Biochemist: How can a nanobody grip a site made largely of strands, where charged side chains lie among hydrophobic ones? The target is the bacterial nitrogen fixation protein NifT: MANIIISQAADGGLTFYMPKKDLEEKVQSLEYTQAEKWGGELKLASGQSYYIDPIIKPQLPKSLRARRMD

The starting nanobody is: ELQLVESGGGLVQAGGSLTVSCAASGRTSSIYRMGWSRQAPGKERELVAGIWVSGLTHYADTVKGRFTISRDNAKNTLYLQMNSLKPEDTAMYYCAAAVYDRGGYSVRYWGQGTQVTVSG

Folding the sequences together gives this model.
């Protein structure tokens, strides 16, 4: 599990930030984007994926817990 | 272009306090996150604190409770208030700003740094 911060980019997409690694990347895709179900698999532009347990869509930027997917 | 200039570094006794500042100029309206990082001689640069335009903050565990990050949007100035300073806080402190480019990718700009030295 890792602490991450998800932000909404100016183009409407999402930005992933992991403070412990000082790692910042554009989100390529997010599995669930609905108001009542948001999260799931988060794929980074680098190809690395994380999983966010689905929740009601939060206001961004938001600190979240994510699991690295191998 | 975005320029960042740090100031306020200096020599301070252990247990003391110091504020460092970072003035941003240029294309400041596209900044979505600012932060402080530090690098001591012979060590890797490490994140100290970050602040998002929303006001969300993050602190490294080693400084939590002692340091406070803040931003004055009208002056485009970032601050780091450092209290209860320890010799291990001695480092060059760098300001960073993250902006979105036209493709929505994050681009990070860095200042030249300001030295903080904690004696005692």
């Amino acid at each position: 599990m890792a602490n991450i911060i998800i932000s909404q980019a100016a183009d409407g997409g999402l930005t992933f930030y992991m403070p412990k690694k000082d790692l910042e990347e554009k989100v390529q895709s997010l599995e669930y984007t609905q108001a009542e179900k948001w999260g799931g698999e988060l794929k980074l532009a680098s190809g690395q994926s994380y999983y966010i347990d689905p929740i009601i869509k939060p206001q961004l930027p938001k600190s979240l817990r994510a699991r690295r997917m191998d | 272009e975005l320029q960042l200039v740090e100031s306020g570094g200096g020599l301070v006794q252990a247990g003391g306090s110091l504020t460092v500042s970072c003035a941003a100029s240029g294309r400041t309206s596209s900044i979505y996150r600012m932060g402080w990082s530090r690098q001591a001689p012979g060590k890797e640069r490490e994140l100290v604190a970050g602040i998002w335009v929303s006001g969300l903050t993050h602190y490294a565990d080693t400084v939590k409770g002692r340091f406070t990050i803040s931003r004055d949007n009208a002056k485009n100035t970032l601050y780091l208030q450092m209290n209860s300073l320890k010799p291990e806080d001695t480092a060059m402190y760098y300001c960073a700003a993250a902006v979105y480019d036209r493709g929505g990718y994050s681009v990070r700009y860095w200042g030249q740094g300001t030295q903080v030295t904690v004696s005692g």

Structural biologist: It has to cover the nonpolar surface while finding partners for any polar groups it takes out of water. All the structures and binding outcomes here are computed, not measured. Numbering runs sequentially along each chain.

Biochemist: What does Y100W+R108N do in CDR3?

Structural biologist: That candidate is predicted to bind far worse. In the starting design, Y100 rests against target A9 and A10 and hydrogen-bonds to T15, while R108 forms salt bridges with target D22 and E24. The new complex cannot be placed reliably, and neither replacement can be blamed alone.

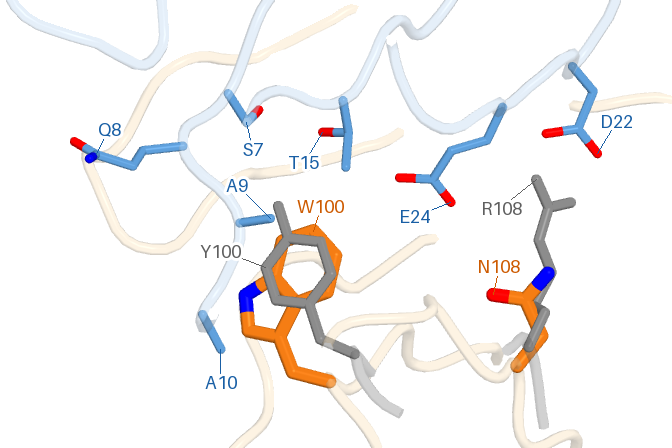
Y100W+R108N near target S7, Q8, A9, A10, T15, D22 and E24, with old side chains gray, new ones orange and target residues blue. Here and below, any dashes link polar atoms that lie close in one sampled model; a bond that most other predictions lack is treated as absent in the text.

Biochemist: And A98R, in the same loop?

Structural biologist: Predicted binding is about the same. Alanine only grazes target E24, whereas arginine forms a salt bridge with it. However, binder R108 loses its own bridge to E24, so the arginines may simply trade roles.

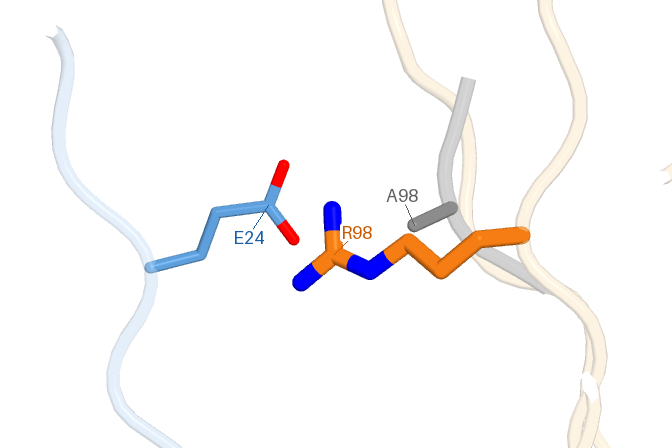
A98R beside target E24.

Biochemist: What about G104D+S106T, also in CDR3?

Structural biologist: It is predicted to bind worse. S106 lies against target E24 and hydrogen-bonds to it, but threonine hardly reaches it. Position 104 stays marginal, and binder Y100 loses contact with target A10.

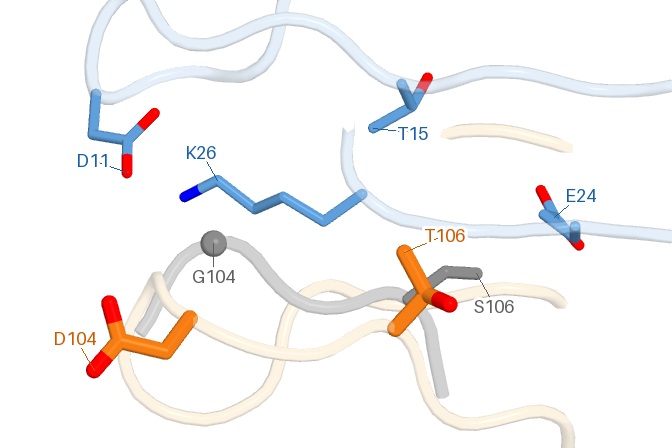
G104D+S106T with target D11, T15, E24 and K26.

Biochemist: How does R33I fare in CDR1?

Structural biologist: Far worse, by prediction. R33 lies against target Y17 and pairs with the charge of E24. Isoleucine is short and neutral, so it presumably cannot do both jobs, though there is no dependable structure to inspect.

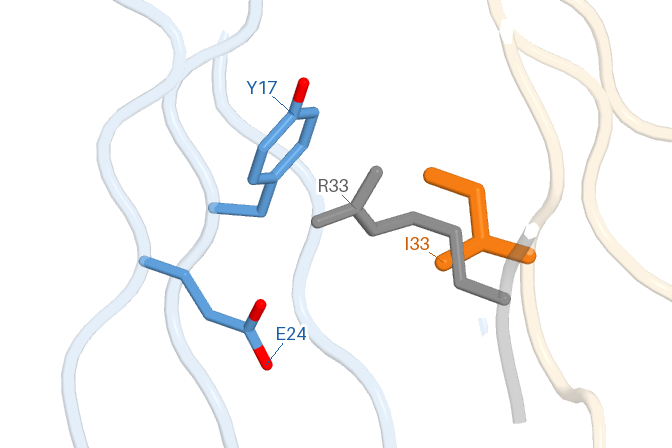
R33I with target Y17 and E24.

Biochemist: And R33Y+H58W, which also reaches into CDR2?

Structural biologist: This too is predicted to bind far worse, with no trustworthy arrangement of the complex. Losing the R33 charge is a plausible cause, but the effect of enlarging H58, which contacts target P19, cannot be separated out.

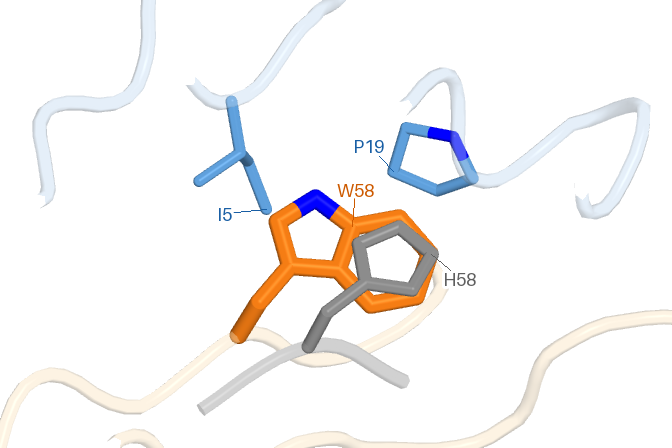
H58W with target I5 and P19.

Biochemist: What happens with W52Y in CDR2?

Structural biologist: It is predicted to bind far better and becomes the best design so far. Tryptophan contacts target I5, Y17 and P61 and hydrogen-bonds to S7; tyrosine keeps I5 and P61. Meanwhile binder L56 gains target K62, and binder H58 gains target I5 and Y17. The smaller ring may let its neighbours settle closer.

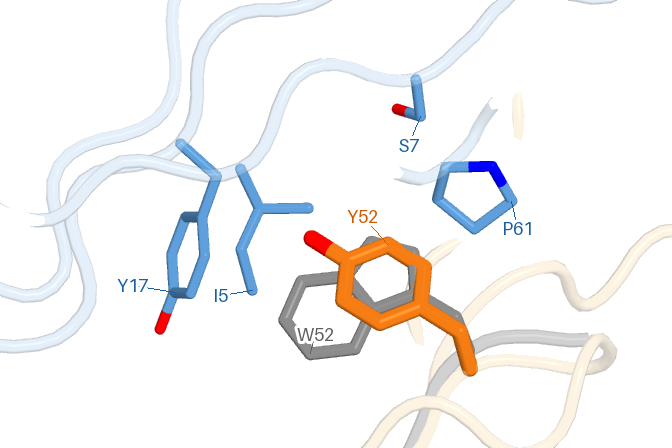
W52Y with target I5, S7, Y17 and P61.

Biochemist: Building on that, what of nearby L56I?

Structural biologist: The prediction is worse binding. Either isomer touches target I5, P61 and K62, but binder H58 loses target I5. Branching nearer the backbone may disturb the local fit.

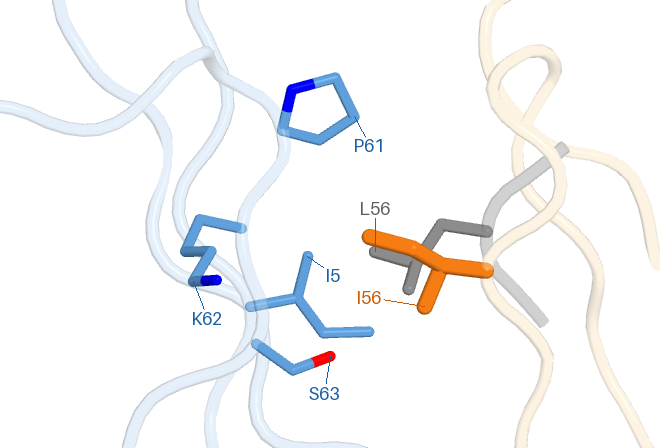
L56I with target I5, P61, K62 and S63.

Biochemist: How about Y32W+S106D, spanning CDR1 and CDR3?

Structural biologist: This candidate is predicted to bind far worse. Y32 and S106 both hydrogen-bond to target E24. Tryptophan merely leans on it, while aspartate brings a negative charge close, probably repelling it. Binder Y100 also loses hydrogen bonds to target S7 and T15.

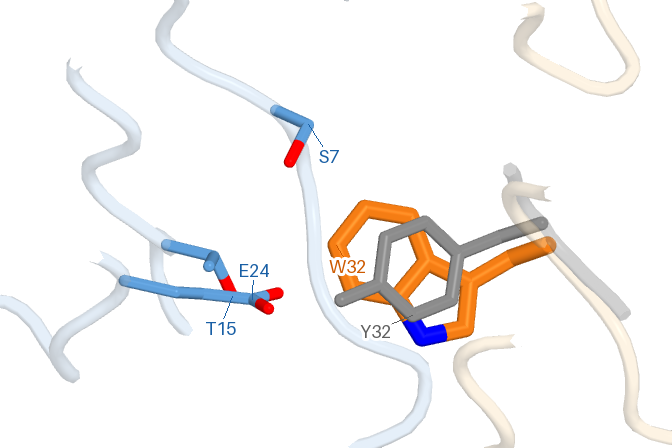
Y32W with target S7, T15 and E24.

Biochemist: What does Y100H do?

Structural biologist: It is predicted to bind better, so it joins Y52 in the best design so far. Histidine keeps the contact with target A9 and the hydrogen bond to T15, but not the bond to S7. Binder S106 also loses its bond to target E24. A compact polar ring may fit more easily, though the contacts alone don't explain the gain.

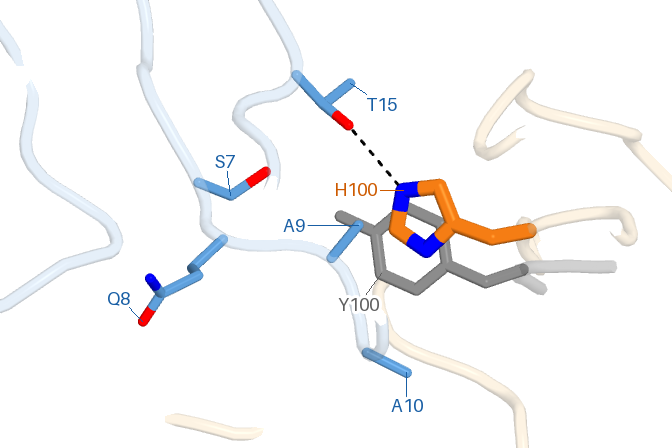
Y100H with target S7, Q8, A9, A10 and T15.

Biochemist: And Y32I?

Structural biologist: Predicted binding is far worse. The hydrogen bond to target E24 disappears, and isoleucine finds no lasting contact. Binder H100 also shifts from target A9 and T15 to A10, suggesting that Y32 helps position CDR3.

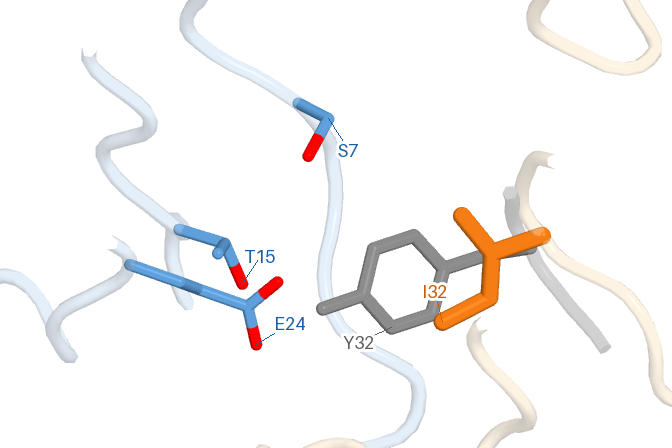
Y32I with target S7, T15 and E24.

Biochemist: What about Y32H+A98H?

Structural biologist: The pair is predicted to bind worse. Both histidines only brush target E24, so neither replaces the tyrosine's hydrogen bond. Binder R108 also loses its bridge to E24, and H100 its bond to target T15.

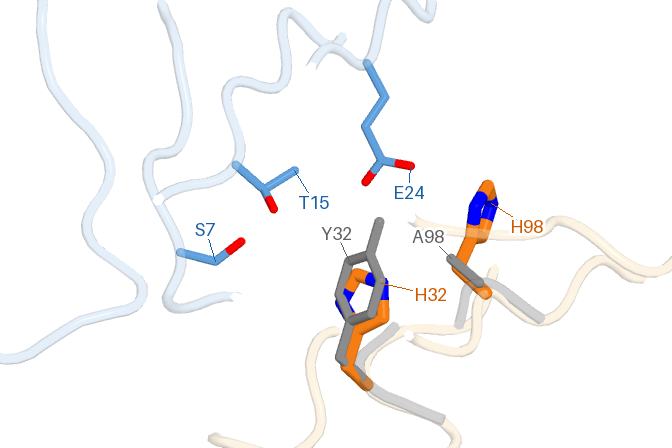
Y32H+A98H with target S7, T15 and E24.

Biochemist: How does Y52V+H100F compare?

Structural biologist: It is predicted to bind far worse. Valine keeps target P61 but loses I5, and binder L56 slips off P61. Phenylalanine lies against target Q8, A9 and T15 but cannot make histidine's hydrogen bond. Either replacement could be responsible.

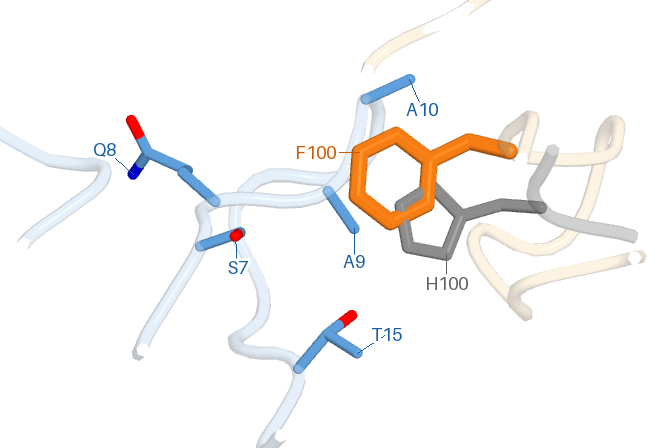
H100F with target S7, Q8, A9, A10 and T15.

Biochemist: And G103A in CDR3?

Structural biologist: Predicted binding is essentially unchanged. The hydrogen bond to target K26 comes from the backbone, which alanine supplies too. Glycine stays.

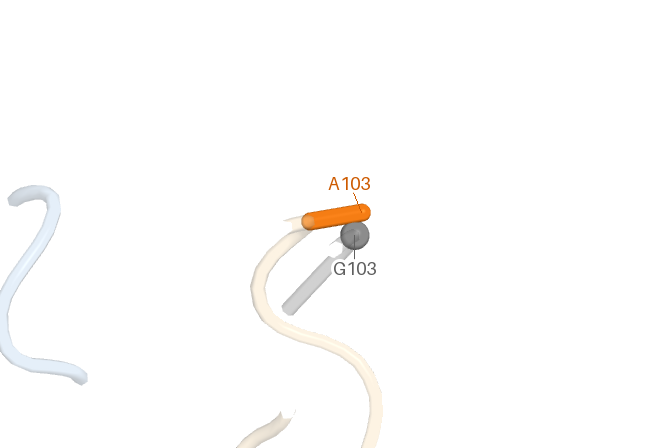
G103A, with no target residue near enough to draw.

Biochemist: What comes of R33Q+Y52F?

Structural biologist: Far worse binding is predicted. Glutamine loses the salt bridge to target E24 and scarcely meets Y17, and binder R108 loses its E24 bridge as well. F52 still covers target I5 and P61 and adds Y17. Given R33I, I suspect position 33, though the missing hydroxyl at 52 could matter.

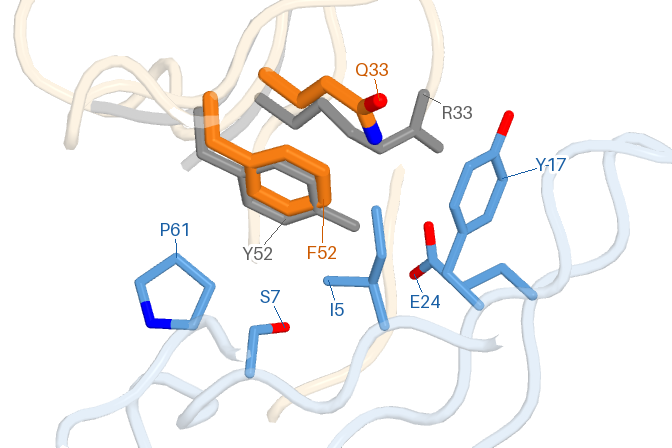
R33Q+Y52F with target I5, S7, Y17, E24 and P61.

Biochemist: What about Y105R in CDR3?

Structural biologist: It is predicted to bind about as well, and isn't kept. Tyrosine rests on target K26, whereas arginine has no stable partner, so that contact seems to contribute little.

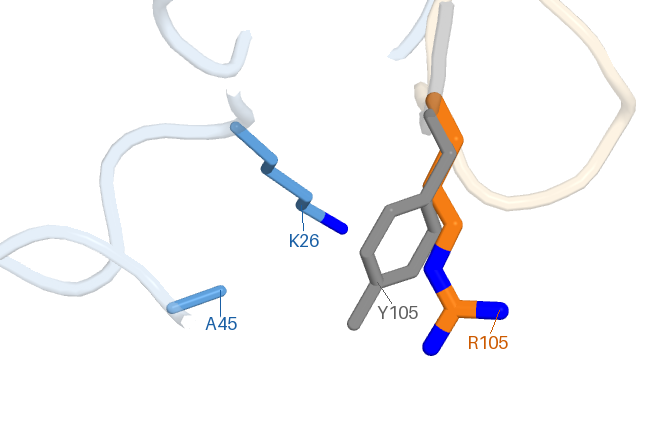
Y105R with target K26 and A45.

Biochemist: And H100N+S106G?

Structural biologist: That candidate is predicted to bind worse. Asparagine touches target A10 instead of A9 and T15, and glycine largely gives up serine's contact with target E24. Binder G103 loses its bond to target K26 and R108 its bridge to target E24, perhaps because the loop loosens.

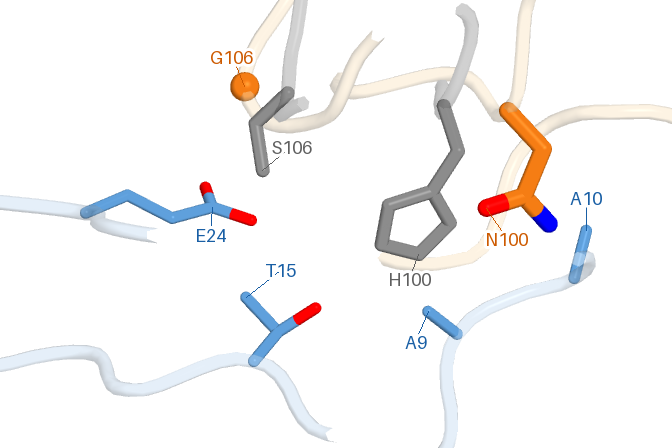
H100N+S106G with target A9, A10, T15 and E24.

Biochemist: What does Y52W do now that H100 is present?

Structural biologist: It is predicted to bind far worse. Tryptophan adds target Y17 to I5 and P61, but binder L56 loses target K62. This mirrors the earlier comparison: a larger ring can touch more and still suit the interface less.

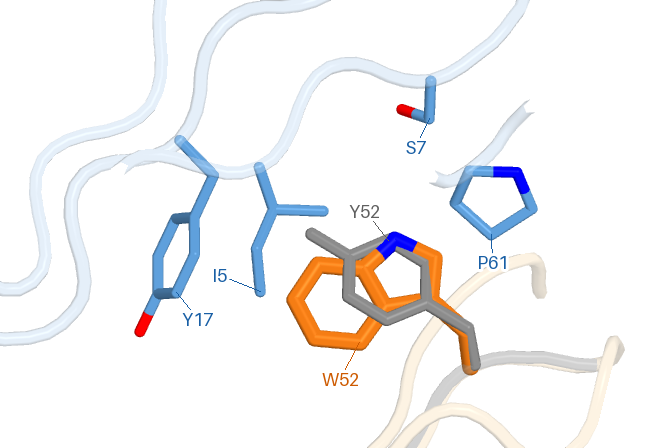
Y52W with target I5, S7, Y17 and P61.

Biochemist: How about H58F+S106P?

Structural biologist: The pair is predicted to bind better, and both enter the best design so far. F58 meets target I5, Y17 and P19 as histidine does, with a less polar ring. P106 extends serine's contact from target E24 to T15, E25 and K26, and may stiffen CDR3. Binder L47 loses target D22. Neither replacement can take the credit alone.

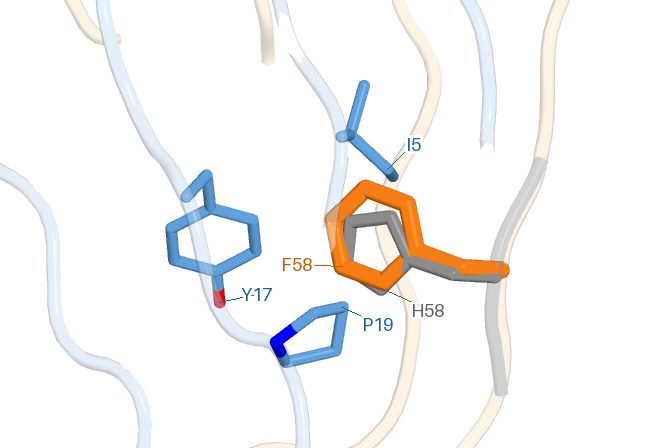
H58F with target I5, Y17 and P19.

Biochemist: And S54T in CDR2?

Structural biologist: Predicted binding stays about level. Both side chains rest on target P61, and the extra methyl apparently adds little, so serine remains.

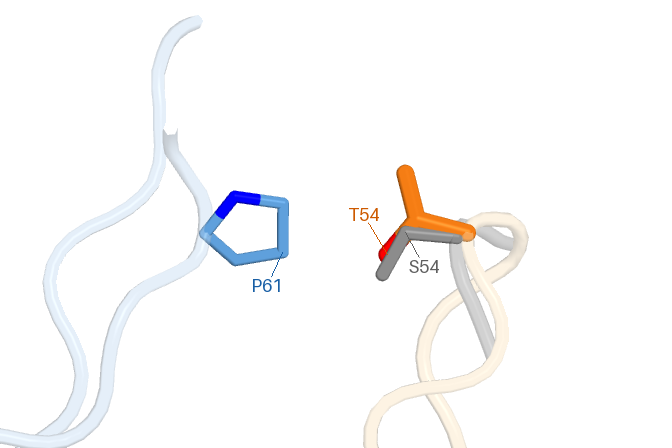
S54T beside target P61.

Biochemist: Which design comes out best overall?

Structural biologist: The one carrying W52Y+H58F+Y100H+S106P, which is predicted to bind far better than the start: ELQLVESGGGLVQAGGSLTVSCAASGRTSSIYRMGWSRQAPGKERELVAGIYVSGLTFYADTVKGRFTISRDNAKNTLYLQMNSLKPEDTAMYYCAAAVHDRGGYPVRYWGQGTQVTVSG

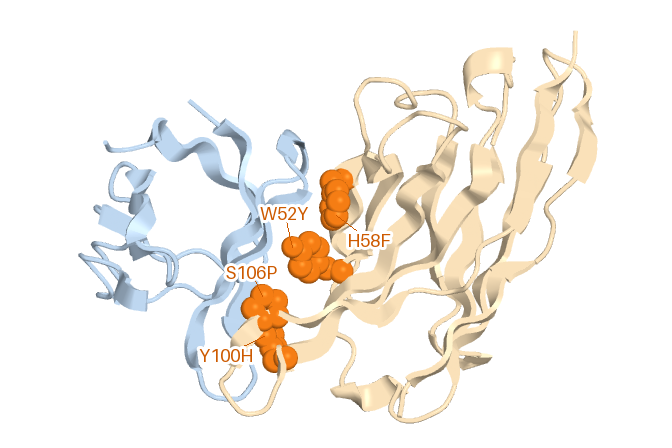
The final complex, with the target pale blue, the binder pale orange and side chains that differ from the start as orange spheres.

Biochemist: So what does this target want from a binder?

Structural biologist: The predictions favor surrounding target E24 with complementary partners: a tyrosine hydroxyl at binder position 32 and arginines at 33 and 108, with R108 also reaching target D22. Single replacements support Y32 and R33 most directly.

Over target I5, Y17, P19 and P61, they favor a fitted, largely hydrophobic CDR2 surface of Y52, L56 and F58. In CDR3, they favor a compact hydrogen-bonding histidine at 100, facing target T15, and proline at 106, at least together with F58. Binder positions 54, 103 and 105 tolerate the replacements tried.

They argue against tryptophan at 52, isoleucine at 32, 33 or 56, and probably a negative charge beside target E24.